Designing a minibinder against FliL

The surface this binder covers on the flagellar protein FliL, from Oleomonas cavernae, consists mainly of a strand at the end of the target chain and a neighboring helix. The binder, an 86-residue miniprotein, lays its first strand alongside the target's strand, while its second and third strands face the helix. All structures and binding effects described here are computed, not measured in a laboratory.

Target sequence: MGMLDSLLGASSEEEAHAAAEAEAAQHAPDPVFYDLPDMLVNLQTTGTRAAYLKIKLALQFSDPAVTPVLQKLQPRLVDSFQIYLRELRLSDLEGSAGVMRLKEELLARANQLMAPAVIDDVLFKEMLVQ

Starting binder sequence: SAEEFARRIEELLRRLVAKYPLAQIALIKLGGKLRYFIINKNKELIMVDVDPENEIIILSDAENPEGEEVSEEELEEAVERFLEER

Backbone model:
Amino acid sequence: MGMLDSLLGASSEEEAHAAAEAEAAQHAPDPVFYDLPDMLVNLQTTGTRAAYLKIKLALQFSDPAVTPVLQKLQPRLVDSFQIYLRELRLSDLEGSAGVMRLKEELLARANQLMAPAVIDDVLFKEMLVQ
Amino acid sequence: SAEEFARRIEELLRRLVAKYPLAQIALIKLGGKLRYFIINKNKELIMVDVDPENEIIILSDAENPEGEEVSEEELEEAVERFLEER
Repeated sequence: MGMLDSLLGASSEEEAHAAAEAEAAQHAPDPVFYDLPDMLVNLQTTGTRAAYLKIKLALQFSDPAVTPVLQKLQPRLVDSFQIYLRELRLSDLEGSAGVMRLKEELLARANQLMAPAVIDDVLFKEMLVQ
Repeated sequence: SAEEFARRIEELLRRLVAKYPLAQIALIKLGGKLRYFIINKNKELIMVDVDPENEIIILSDAENPEGEEVSEEELEEAVERFLEER
């Protein structure tokens, strides 16, 4: 059940639910994005080849008042992310599950630092492992 | 050349991702082959595996984890649909 159902004449119960969702979406604040500085870390490797991670992240949130809090806390957030990223192995990033787990862990760390402010998502704007 | 093929595919995928603010992209280089992870607004993920030496592109997702070989045109259409619709 989505917003399009309200436009297509869904049942009255579905129409009421869909209309509430459509109205909420129409009045929801636009997402706010905050770009973090590029980060470069050396990964833990097995074998002889060095590997590194270059990553550019954006944080997504709803409340624009979070922006000034982020500006103040950015160095601590970046340090927290870099500590975690340095512990990664290349094998942690070779599959879809590992990439999604990385994203979830960064989001959890951001929310731990930023509470009670809420970060909705951490977006990979650029990520390169080589 | 393999380098030109790899660059062309990267430019294609980054162009598509740039059109959608919630789209995400990650690239893992593995022994001369490239693996892209593309994530849409609903946090669904597809993989694009590129073998530049042989000019092969494999598109896969959770429902088809072995993937299918695709042309550059088919890749563009599939990824745009994935980012636009999902």

Every swap is made in the binder, and each variant is built from and compared with the best design so far.

Would you keep or drop a variant with Ala23Val and Gln24Pro? The binder's loop residue Ala23 makes a backbone hydrogen bond to the target's Lys125. Gln24, in the first strand, hydrogen-bonds to target Lys103 and the Phe124 backbone, and rests against both residues and Leu123. Drop it; predicted binding suffers badly. No reliable bound arrangement emerges. Proline may distort the strand, or valine may crowd the loop, but their effects cannot be separated.

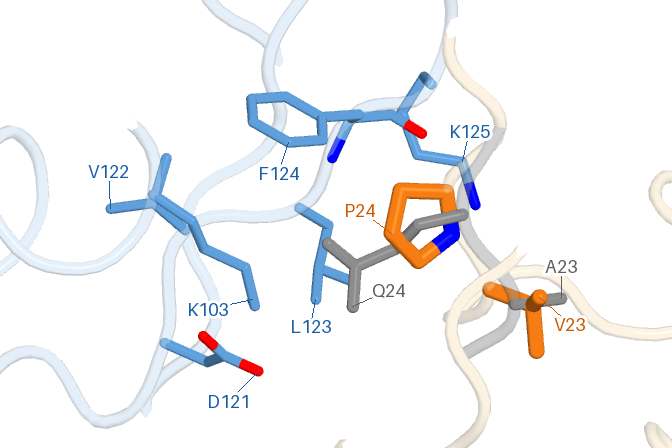
Gln24Pro and Ala23Val, overlaid on the earlier pose near target Lys103, Phe124 and Lys125, with old side chains gray, new ones orange and target residues blue. Only one of the repeated predictions is pictured each time, with dashes for its possible hydrogen bonds; the text counts only contacts that most of the models share.

What does Ile28Val, at a first-strand position touching the target's Val129, do to the predicted strength of the complex? It strengthens it, and the swap is carried forward. Valine keeps that contact and also meets target Leu93. Being shorter but still well suited to a strand, it may let the two surfaces settle closer together.

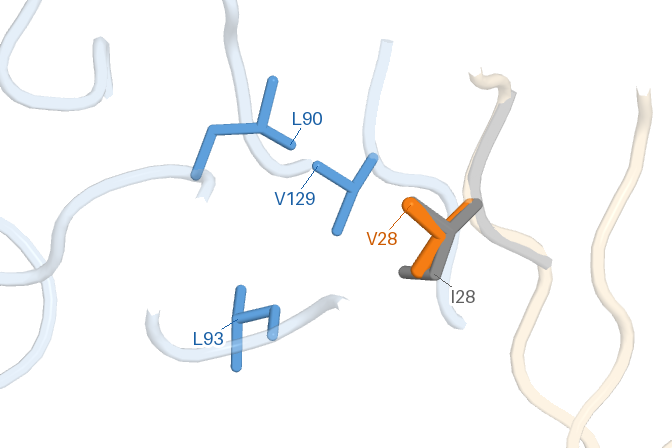
Ile28Val beside target Leu93 and Val129.

Is a variant with Phe37Leu and Ala78Glu a predicted downgrade? The binder's Phe37, in the second strand, lies on target Gly95, Ser96 and Val99, while Ala78, in the second helix, touches target Leu7. Yes, a large one. Leu37 reaches only Ser96, Glu78 has no stable partner, and the binder's Ile39 loses target Lys103 and Phe124. Either removing the ring or putting a charge beside a leucine could be costly.

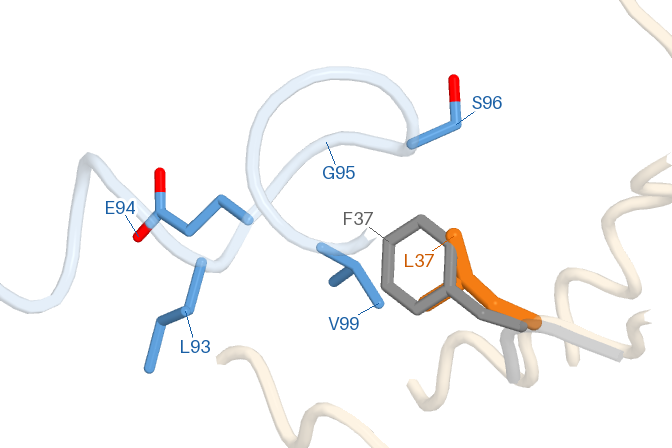
Phe37Leu near target Gly95, Ser96 and Val99.

Could you say whether Leu30Lys, at a first-strand position resting against the target's Glu94, improves predicted affinity? No, it holds steady, so leucine stays. Lysine keeps the contact and adds a salt bridge to Glu94, and elsewhere the binder's Arg81 bonds to the backbone of target Ser6. The new charge pair may only repay the cost of drawing both groups away from water.

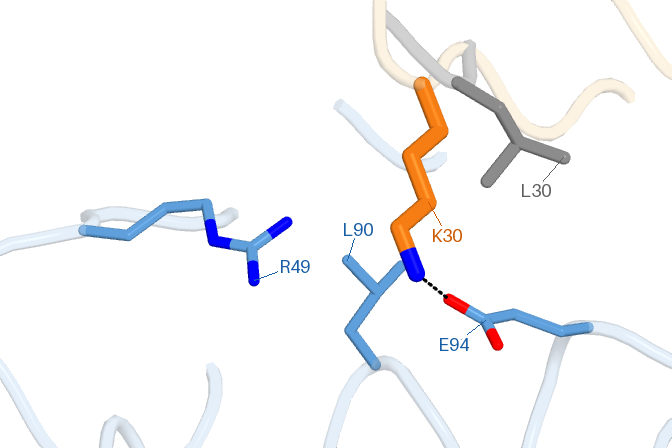
Leu30Lys near target Arg49, Leu90 and Glu94.

Should a variant with Gln24Trp and Asp61Ser be kept or dropped? The binder's Gln24 sits against target Leu123 and Phe124 and bonds to Lys103 and the Phe124 backbone; its loop residue Asp61 touches target Met3. Drop it; predicted binding falls sharply. The complex has no trustworthy pose. Tryptophan may be too bulky where the strands meet, though the loss of Asp61 could also contribute.

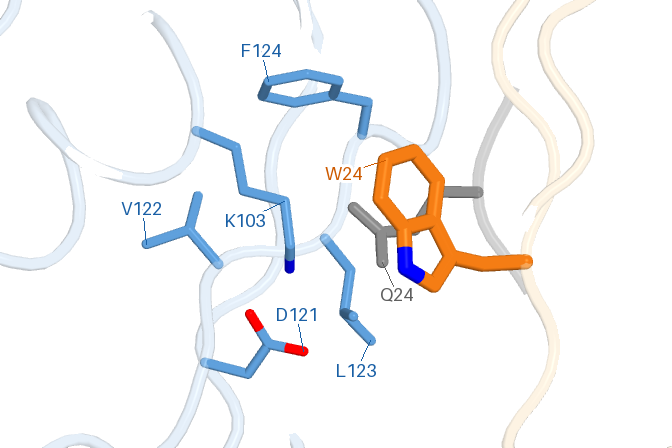
Gln24Trp near target Lys103, Leu123 and Phe124.

How does Leu22Phe, in a loop that leans on the target's Phe33, affect the strength of the complex? Nothing notable is predicted, and the swap is left behind. The ring spreads across target Pro31, Phe33 and Gln60, while the binder's Ile39 loses Lys103. Extra nonpolar surface here apparently brings no net benefit.

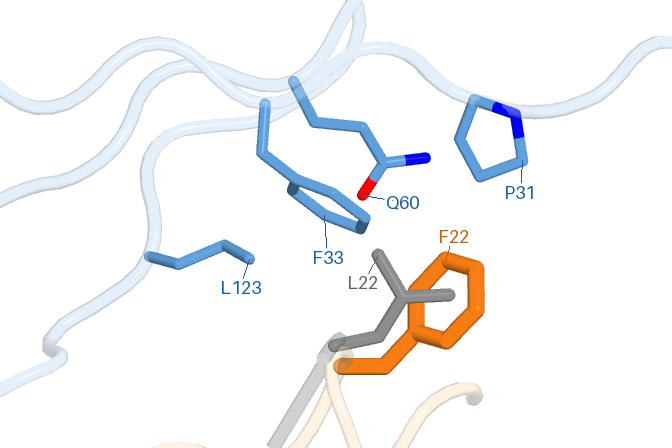
Leu22Phe near target Pro31, Phe33 and Gln60.

Should a variant with Ala23Gly and Lys43Arg count as a downgrade? The binder's Ala23 bonds through its backbone to target Lys125, and Lys43, in the third strand, only grazes target Met100, Asp120 and Asp121. No, it is a predicted upgrade, and both swaps are carried forward. Gly23 retains the backbone bond. Arg43 forms a salt bridge with Asp121 and a hydrogen bond to the Asp120 backbone, although the binder's Ile39 loses Lys103. Arginine's broad charged tip plausibly suits this acidic spot, but glycine's flexibility may also help.

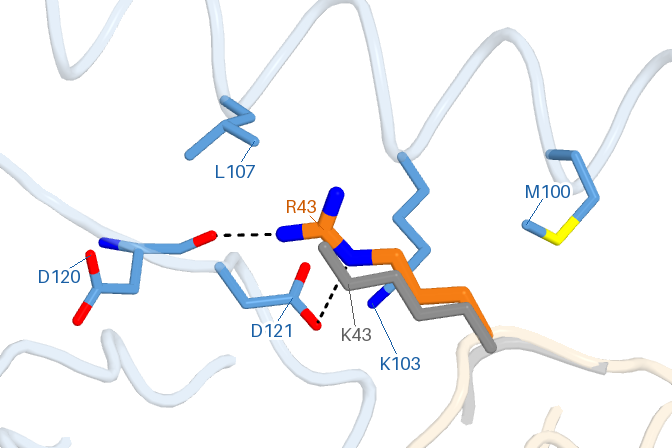
Lys43Arg near target Met100, Asp120 and Asp121.

Do Pro21Val and Leu27Ile together improve predicted affinity? The binder's loop residue Pro21 touches target Phe33 and makes a backbone bond to Lys125. Leu27, in the first strand, pairs with the backbones of target Met127 and Val129 and lies against Leu128. No, affinity is steady, and neither swap is adopted. Both replacements preserve these contacts, probably because backbone bonds tolerate similar side chains. Elsewhere, gains and losses may cancel: the binder's Arg14 gains a salt bridge to target Glu126, for example, while its Lys29 loses Gln130.

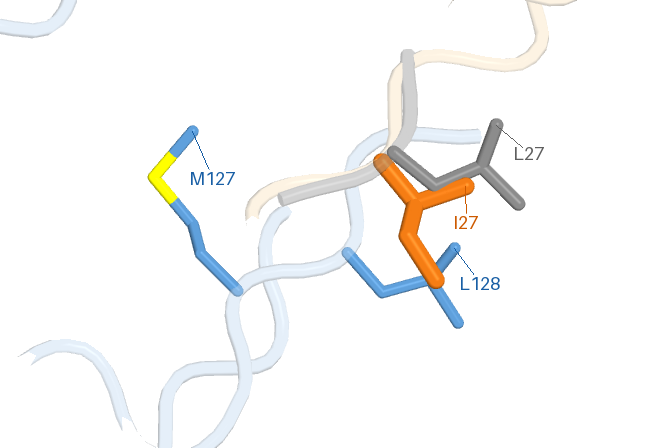
Leu27Ile beside target Met127 and Leu128.

Would you keep or drop Phe37Lys, which replaces the binder's ring over target Gly95, Ser96 and Val99? Drop it; predicted binding suffers greatly. Lysine touches Val99 and hydrogen-bonds to the backbones of target Leu93 and Gly95, but the binder's Arg35 loses its bond to Glu94 and its Ile39 loses Phe124. A flexible, charged chain seems a poor substitute for a flat ring on this patch.

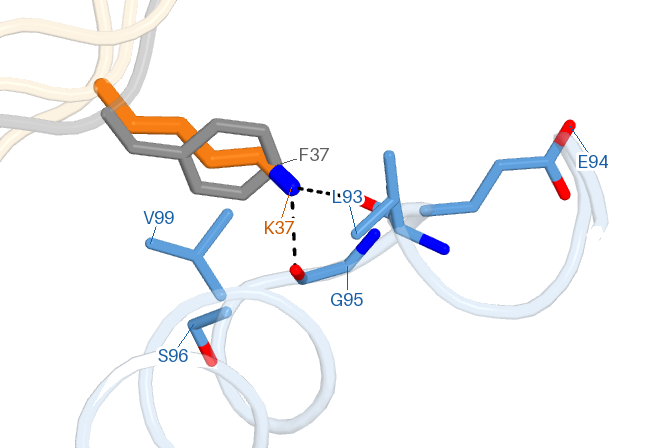
Phe37Lys near target Leu93, Gly95, Ser96 and Val99.

What do Arg14His and Pro21Lys do to the strength of the complex? The binder's Arg14, in the first helix, just brushes target Glu126, while Pro21 touches Phe33 and bonds to Lys125. They make little predicted difference and are set aside. His14 is equally marginal, and Lys21 keeps both of proline's interactions. As with valine, position 21 appears able to do its job with another side chain.

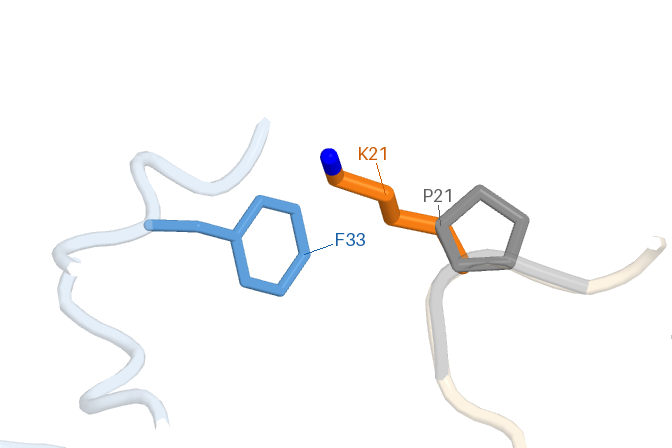
Pro21Lys beside target Phe33.

Is a variant with Leu22Pro and Arg43Gln a downgrade from the best design so far? The binder's Leu22 rests on target Phe33, and Arg43 engages Asp121 and the Asp120 backbone. Yes, a severe predicted downgrade. Pro22 leaves Phe33 and merely skims target Leu123, and the binder's Pro21 and Gly23 both lose their backbone bonds to Lys125. Gln43 hydrogen-bonds to target Lys103 and Asp121 but cannot form a salt bridge. A distorted loop, the missing charge or both could be responsible.

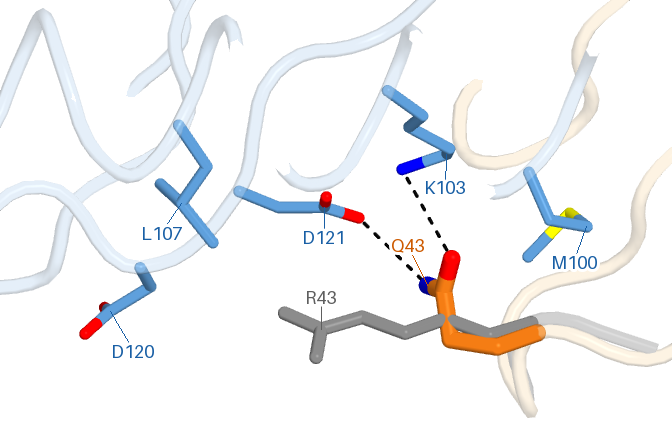
Arg43Gln near target Lys103, Asp120 and Asp121.

Can you tell whether Phe37Leu on its own, at the position covering target Gly95, Ser96 and Val99, improves affinity? No, predicted affinity drops steeply. Leucine keeps Ser96 and Val99 but loses Gly95. This swap is therefore harmful even without Ala78Glu. Nonpolar character seems insufficient, perhaps because a flat ring fits over a glycine better than a branched chain does.

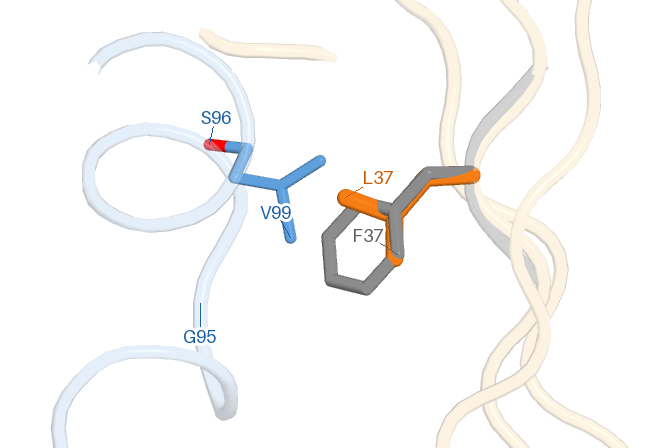
Phe37Leu beside target Gly95, Ser96 and Val99.

Keep or drop Phe37Ser, which puts a small polar group where the ring meets target Gly95, Ser96 and Val99? Drop it; predicted binding suffers. Serine touches only Val99, and the binder's Ile39 loses Phe124, while new contacts appear with target Met3, Leu4 and Leu7. The missing ring is again the likely cause, though the contacts do not clearly explain why serine costs less than leucine or lysine.

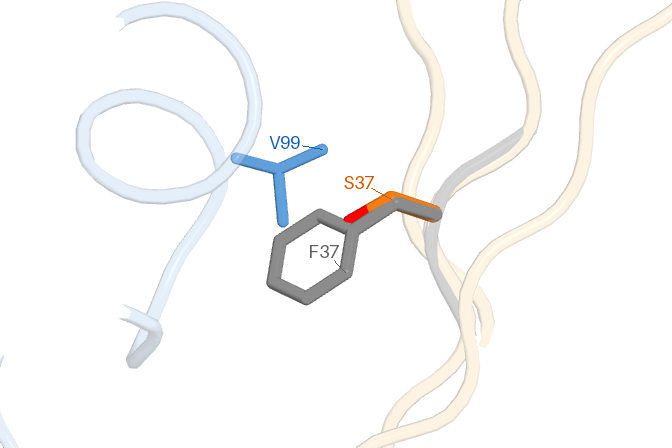
Phe37Ser beside target Val99.

What do Leu22Arg and Gln24Ser do to the complex? The binder's Leu22 touches target Phe33, while Gln24 bonds to Lys103 and the Phe124 backbone and lies against Leu123 and Phe124. They are predicted to strengthen it, and both are carried forward. Arg22 rests on Phe33 and Gln60. Ser24 keeps the bond and contact with Phe124 but gives up Leu123 and Lys103, the latter now touching the binder's Ile39. Serine may relieve crowding, and arginine can lie along an aromatic ring, but neither swap is tested alone.

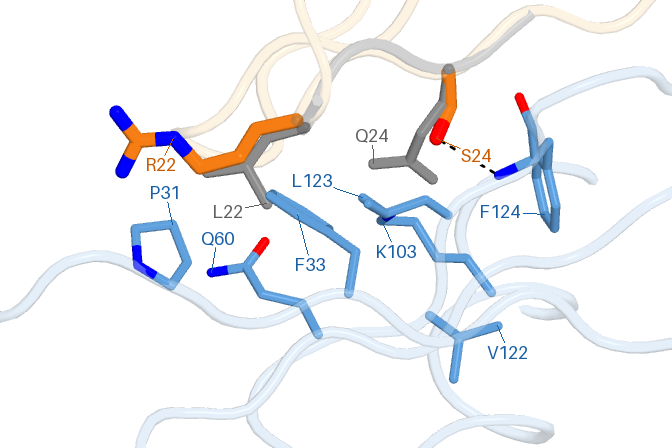
Gln24Ser and Leu22Arg near target Phe33, Gln60, Lys103 and Phe124.

Is Arg14Lys, at a helix position with only glancing contact to target Glu126 and Met127, a downgrade? No, it is predicted to be essentially a lateral move, and arginine stays. Lysine makes no lasting contact with the target. Together with the histidine variant, this suggests that the position contributes little.

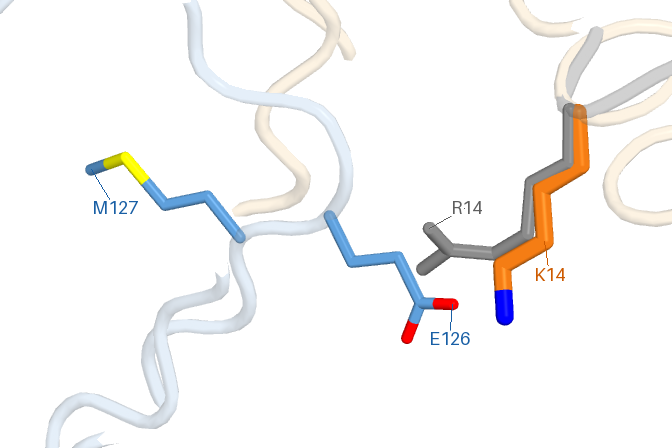
Arg14Lys near target Glu126 and Met127.

Would you say that Ala26Pro and Leu27Lys improve affinity? In the binder's first strand, Ala26 touches target Met127, while Leu27 lies against Leu128 and pairs with the backbones of Met127 and Val129. No, predicted affinity falls a long way. Pro26 touches target Phe124 and Met127, Lys27 keeps leucine's contacts, and the binder's Lys29 loses its bond to Gln130. With contacts also gained elsewhere, these changes hardly explain the fall. Proline may strain the strand, or lysine's charge may sit poorly against Leu128.

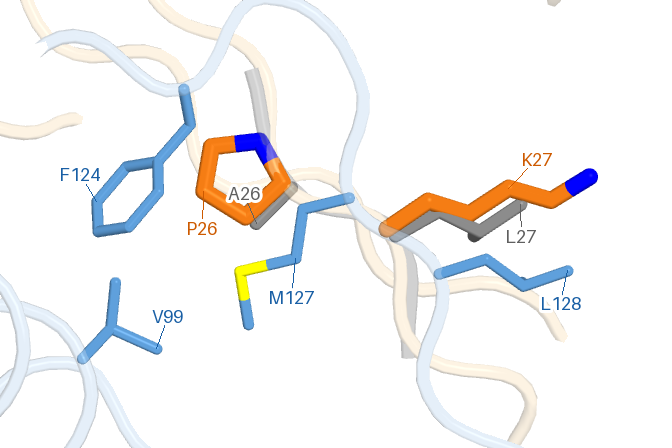
Leu27Lys and Ala26Pro near target Phe124, Met127 and Leu128.

The best design overall carries Leu22Arg, Ala23Gly, Gln24Ser, Ile28Val and Lys43Arg. It is predicted to bind far better than the starting design, and its modelled interface is a confident one.

Final binder sequence: SAEEFARRIEELLRRLVAKYPRGSIALVKLGGKLRYFIINKNRELIMVDVDPENEIIILSDAENPEGEEVSEEELEEAVERFLEER

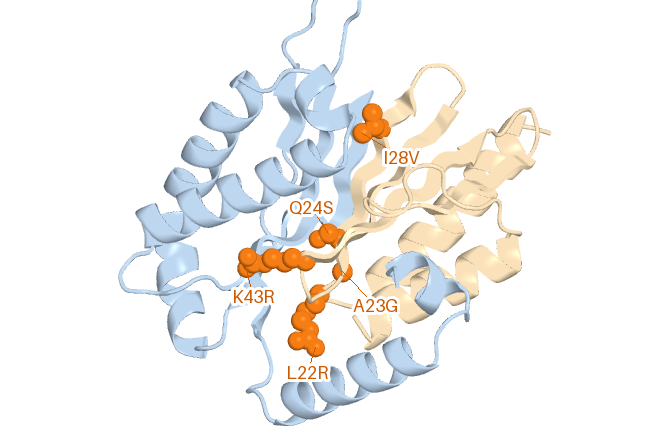
The whole final complex, with the target pale blue, the binder pale orange and side chains that differ from the start as orange spheres.

For this target, the predictions favor a binder whose residues 25, 27 and 29 pair through their backbones with target Phe124, Met127 and Val129, with residues 21 and 23 bonding to Lys125. Along that stretch they favor valine at 28 and a nonpolar residue at 27. Glycine at 23, serine at 24 and arginine at 22, beside target Phe33, are also favored, though each arrives with another swap. Against the target's helix, the clearest preference is phenylalanine at binder position 37, supported by nonpolar Ile39 and Leu45 on target Met100. Arginine at 43 appears to suit target Asp120 and Asp121, while binder positions 14, 21 and 30 tolerate the alternatives tried.

The predictions argue against replacing the binder's Phe37 with leucine, lysine or serine. Less certainly, since these come only in paired swaps, they disfavor proline at 22, 24 or 26, valine at 23, tryptophan at 24, lysine at 27 and glutamine at 43.